Researcher: The surface our nanobody covers combines acidic loops, an exposed strand and one face of a helix. It belongs to a dinitrogenase iron-molybdenum cofactor biosynthesis domain-containing protein from Nitrososphaerota.

Target: MKDEILIDYVRIAVASDGKKGLEDVVSHVFGRAKTFTIIEIEDDHVKEVKVIENPGIKYRYGCGPIAVKTLVDLGVNVVIASEFGPSVSTILEQHGIKRHKSRSGLKIKDALKEFLTSSST

Starting nanobody: QVQLQESGGGLVQAGGSLRLSCTVSGRTISNRAFGWFRQAAGKGREFVAAMHWSSGTTYHTDSVKGRFTISKDSAKNTMYLQMNSLKPEDTAVYYCAHVIILPNDPDFVVPLNWGQGTQVTVSS

Modeller: All structures and outcomes here are predictions, with no experiment behind them. Each step is compared with the template, the best design so far.

Researcher: In the binder's CDR1, Arg32 forms salt bridges with target Asp8 and Asp44. What does Arg32Thr do?

Modeller: It is predicted to impair binding. No reliable pose emerges, so the new contacts are uncertain, but a short, neutral threonine cannot replace those charge pairs.

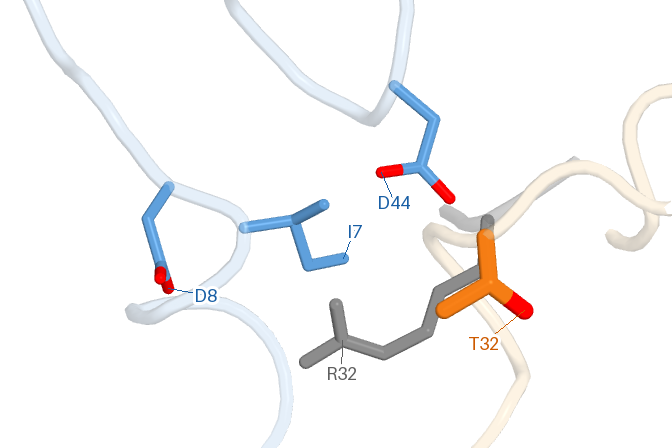
Arg32Thr, with the old side chain gray, the new one orange, and target Ile7, Asp8 and Asp44 blue. These views use one predicted model apiece and draw its polar contacts as dashes; the description keeps to bonds found in a majority of the models.

Researcher: Binder Tyr59, in CDR2, has no consistent target contact. What about Tyr59Ile?

Modeller: Computed binding goes down. Isoleucine makes no steady contact either, while target Asp44 loses its packing against binder Arg32 and its hydrogen bonds to the backbones of binder Ala33 and Ile101. The effect seems indirect, and its route is unclear.

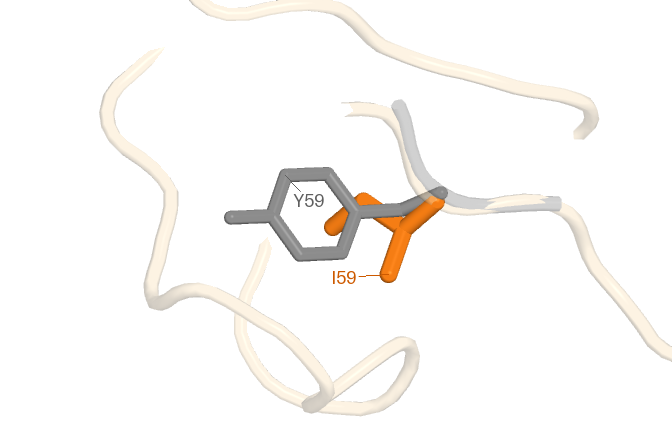
Tyr59Ile, with the old binder overlaid on the new pose and no target residue near enough to draw.

Researcher: Back at the arginine bridging target Asp8 and Asp44, how does Arg32Ile fare?

Modeller: It is inferior by the score, and the binder cannot be placed with confidence. A hydrophobic side chain is probably a poor partner for these carboxylates.

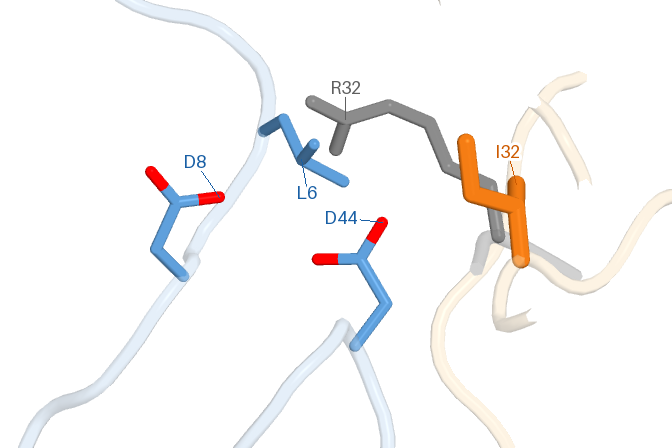
Arg32Ile beside target Leu6, Asp8 and Asp44.

Researcher: Its neighbour Asn31 rests against target Asp43. What happens with Asn31Arg?

Modeller: The modelled interaction gets stronger, and this becomes the template. Arginine lies against target Asp8 and Asp43 and forms salt bridges with both, while binder His52 also meets Asp43. Extra reach and positive charge appear to suit this acidic patch.

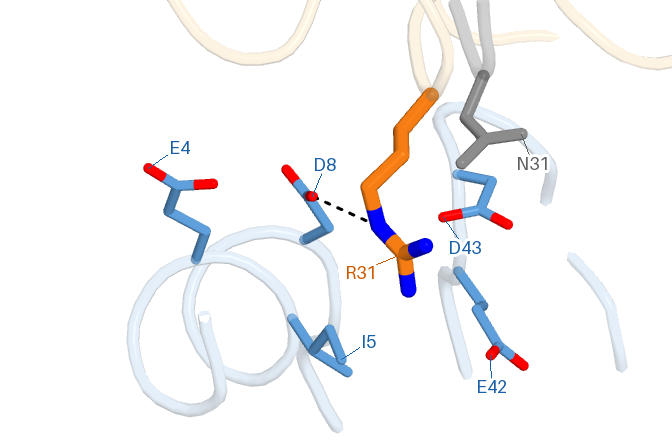
Asn31Arg among target Glu4, Asp8, Glu42 and Asp43.

Researcher: With that in place, what does Arg32Tyr do to the binder's link with target Asp8 and Asp44?

Modeller: Computed binding goes down sharply, with no trustworthy pose. Small polar, aliphatic and aromatic replacements all fall short, suggesting that arginine's charge matters here.

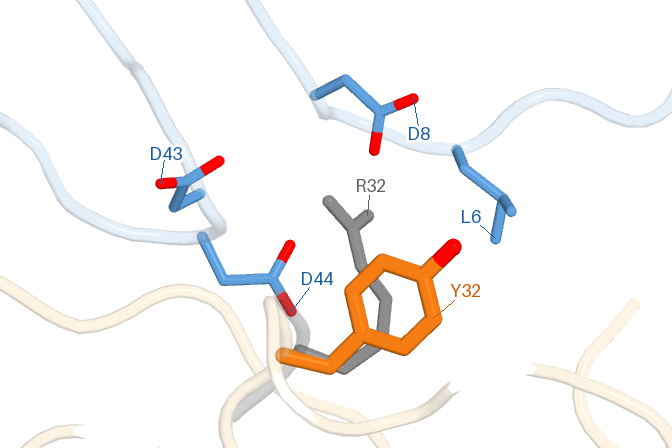
Arg32Tyr near target Leu6, Asp8, Asp43 and Asp44.

Researcher: In CDR3, binder Pro103 sits against target His45. And Pro103Tyr?

Modeller: It is predicted to destabilize the complex. Tyrosine touches target Leu22 and hydrogen-bonds to Glu23, but the binder shifts. Its Leu102 gains target Leu116, while its His52 and Phe108 lose packing against target Asp43 and Leu112, respectively. Accommodating the ring may cost more than the new contacts return.

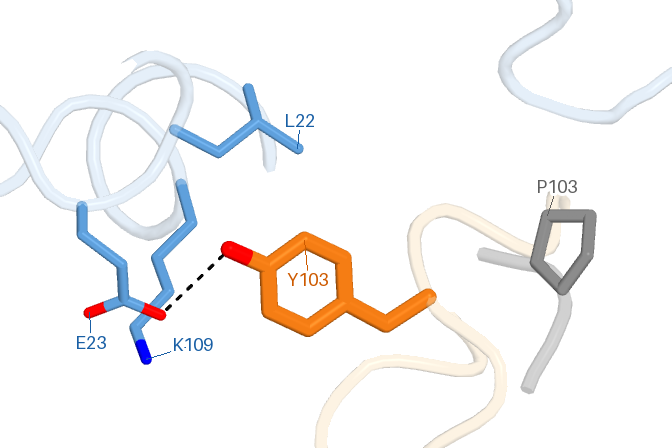
Pro103Tyr near target Leu22, Glu23 and Lys109, with the old binder overlaid on the new pose.

Researcher: Binder His98, also in CDR3, hydrogen-bonds to target Asp44. What follows from His98Tyr?

Modeller: The modelled interaction gets much weaker. Tyrosine gives up that bond and meets target Leu6 in an altered pose. Binder Val2 and Arg32 also reach Leu6, and binder Arg27 pairs with target Asp8. However, binder Arg31 loses its packing there, and binder Ala33 and His52 lose hydrogen bonds to target Asp44 and Asp43. The larger ring probably disrupts this polar network.

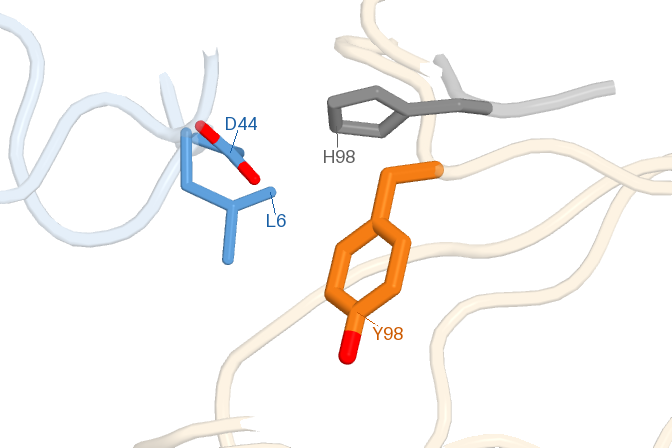
His98Tyr with target Leu6 and Asp44.

Researcher: The binder's own Leu112, in CDR3, touches Leu116 and Ser120 on the target helix, and its backbone hydrogen-bonds to that serine. What about Leu112Tyr?

Modeller: Computed binding is about the same, so the template stays. Tyrosine keeps the Ser120 contacts and trades Leu116 for packing and a hydrogen bond with target Asp44. Binder His98 loses its own bond to Asp44, and binder His52 its packing against target Asp43, so gains and losses may cancel.

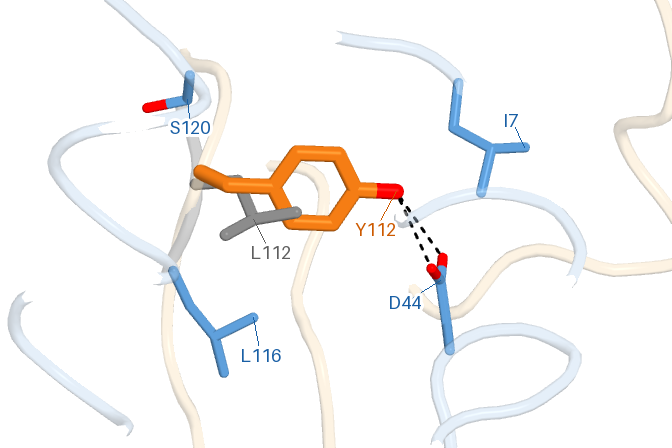
Leu112Tyr amid target Ile7, Asp44, Leu116 and Ser120.

Researcher: And Leu112Val, at the same helix contact?

Modeller: It is level by the score and is not carried forward. Valine retains target Leu116 and the backbone bond to Ser120, although packing against that serine goes, as does binder His52's against target Asp43. All three side chains preserve the backbone bond, which may explain the tolerance.

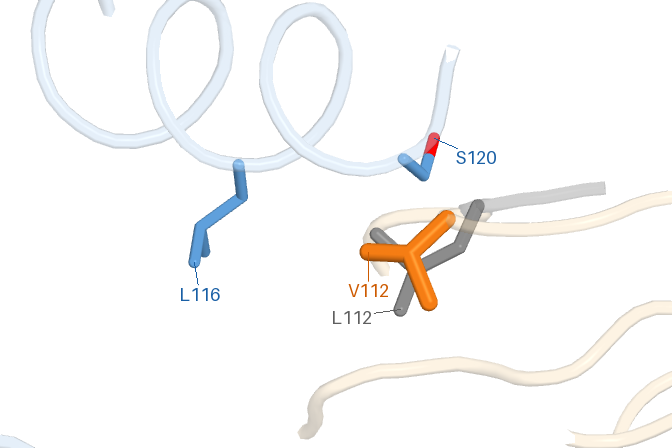
Leu112Val beside target Leu116 and Ser120.

Researcher: Returning to the proline against target His45, what does Pro103Gln give?

Modeller: Predicted binding hardly changes, and proline stays. Glutamine contacts target Leu22 instead, binder Leu102 takes over target Leu112 from binder Phe108, and binder Arg31 hydrogen-bonds to target Asp8's backbone. A flexible side chain may fit here more easily than tyrosine's ring.

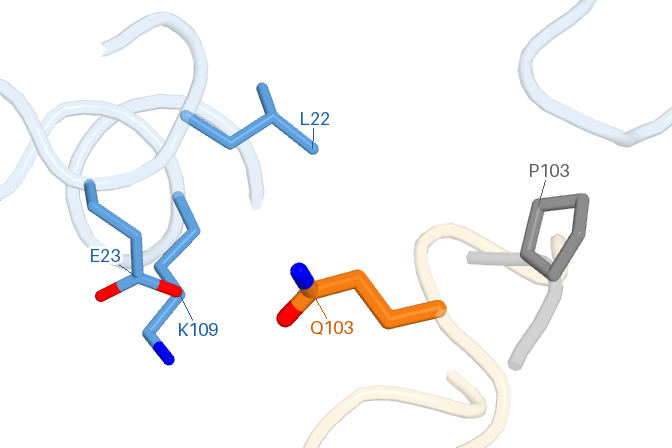
Pro103Gln near target Leu22, Glu23 and Lys109.

Researcher: Next door, binder Leu102 leans on Val46 in the target strand. How does Leu102Tyr fare?

Modeller: It is predicted to improve binding and joins the template. Tyrosine keeps target Val46 and adds Leu22 and Val49, though binder His52 loses its packing against target Asp43. The broader ring probably covers this hydrophobic patch more fully.

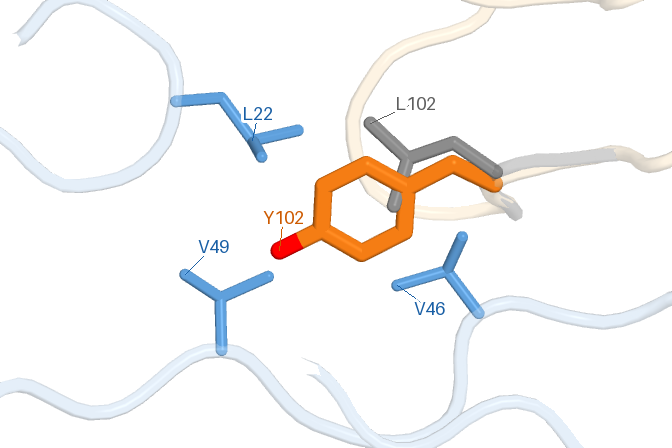
Leu102Tyr with target Leu22, Val46 and Val49.

Researcher: In CDR1, binder Ala33 hydrogen-bonds through its backbone to target Asp44. What does Ala33Val do?

Modeller: Computed binding goes up, and the substitution is kept. Valine preserves the bond and adds packing against Asp44. Binder Tyr59 gains a hydrogen bond to target His45, while binder His52 loses one to target Asp43's backbone. A little more bulk seems to give a closer fit.

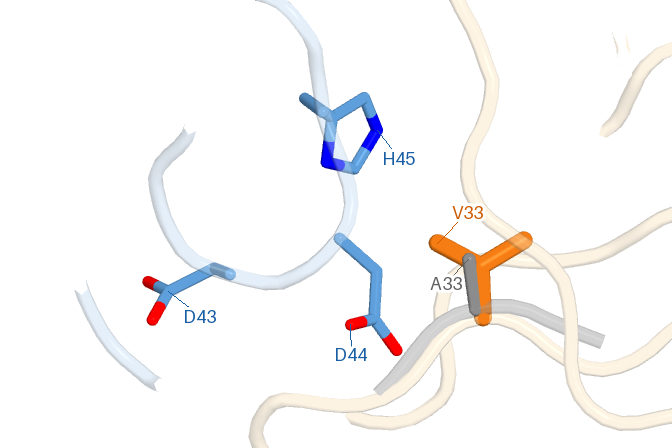
Ala33Val beside target Asp43, Asp44 and His45.

Researcher: With that valine now against target Asp44, what about Val33Lys?

Modeller: It is far inferior by the score. Lysine keeps the Asp44 contacts and hydrogen-bonds to target Asp43's backbone, and binder His98 gains packing against Asp44. Yet binder His52 and Tyr59 lose their contacts with target His45, and binder Phe108 leaves target Leu22. Despite its complementary charge, the long side chain may crowd its neighbours.

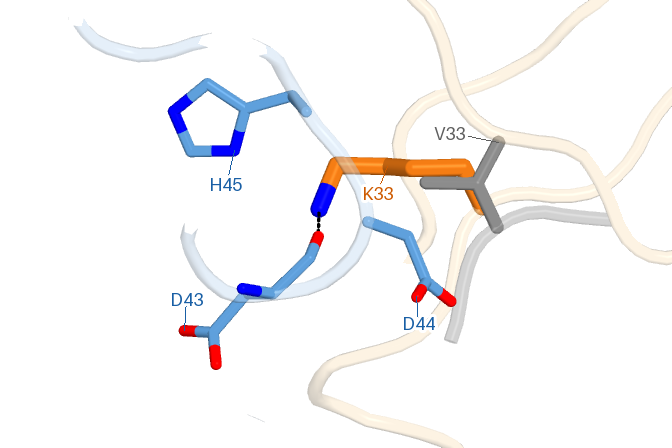
Val33Lys with target Asp43, Asp44 and His45.

Researcher: Binder Thr28, in CDR1, only grazes target Asp8. What comes of Thr28Lys?

Modeller: The modelled interaction is essentially unchanged, so threonine remains. Lysine touches target Ile7 and forms a salt bridge with Asp8, but binder Arg32 loses its own bridge there. The aspartate apparently just changes partners.

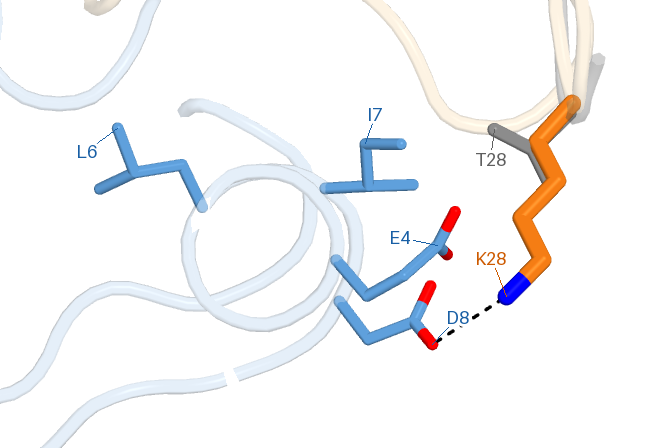
Thr28Lys near target Glu4, Leu6, Ile7 and Asp8.

Researcher: In CDR3, binder Ile100 lies against target Asp44 and Leu116. And Ile100Tyr?

Modeller: It is predicted to impair binding greatly. Tyrosine keeps both contacts, adds target Ile41 and hydrogen-bonds to target Ile7's backbone, so the contacts do not explain the drop.

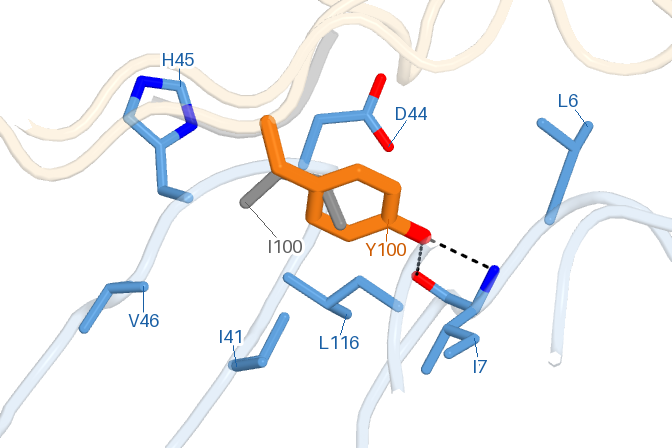
Ile100Tyr among target Ile7, Ile41, Asp44 and Leu116.

Researcher: Which design is best overall?

Modeller: Asn31Arg+Ala33Val+Leu102Tyr, which is far superior to the start by the score and has a confidently predicted interface.

Final nanobody: QVQLQESGGGLVQAGGSLRLSCTVSGRTISRRVFGWFRQAAGKGREFVAAMHWSSGTTYHTDSVKGRFTISKDSAKNTMYLQMNSLKPEDTAVYYCAHVIIYPNDPDFVVPLNWGQGTQVTVSS

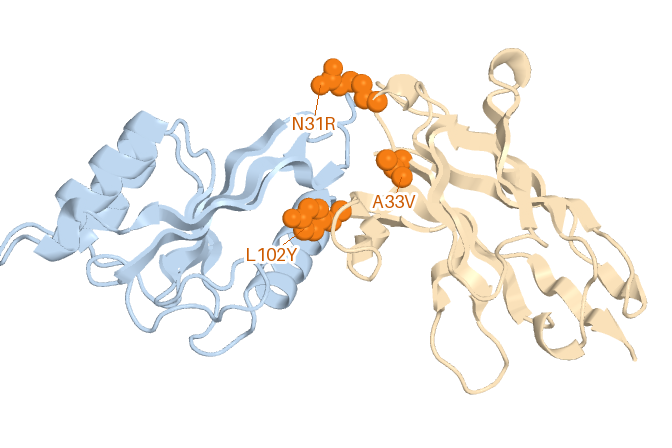
The final complex, with the target pale blue, the binder pale orange and the side chains changed from the start as orange spheres.

Researcher: What does this target want from a binder?

Modeller: The predictions favor arginines at binder positions 31 and 32, facing target Asp8, Asp43 and Asp44, with a compact valine at 33 and a hydrogen-bonding histidine at 98. Binder Ile101 pairs its backbone with those of target Asp44 and Val46, and tyrosine at 102 covers the adjacent hydrophobic patch. The binder's nonpolar Ile100, Phe108 and Val110 meet the helix, while its Tyr59 bonds to target His45.

Binder position 112 tolerates leucine, valine or tyrosine, and lysine at 28 brings no clear gain. The predictions argue against neutral replacements at 32, lysine at 33, isoleucine at 59, and tyrosine at 98, 100 or 103, even where new contacts appear.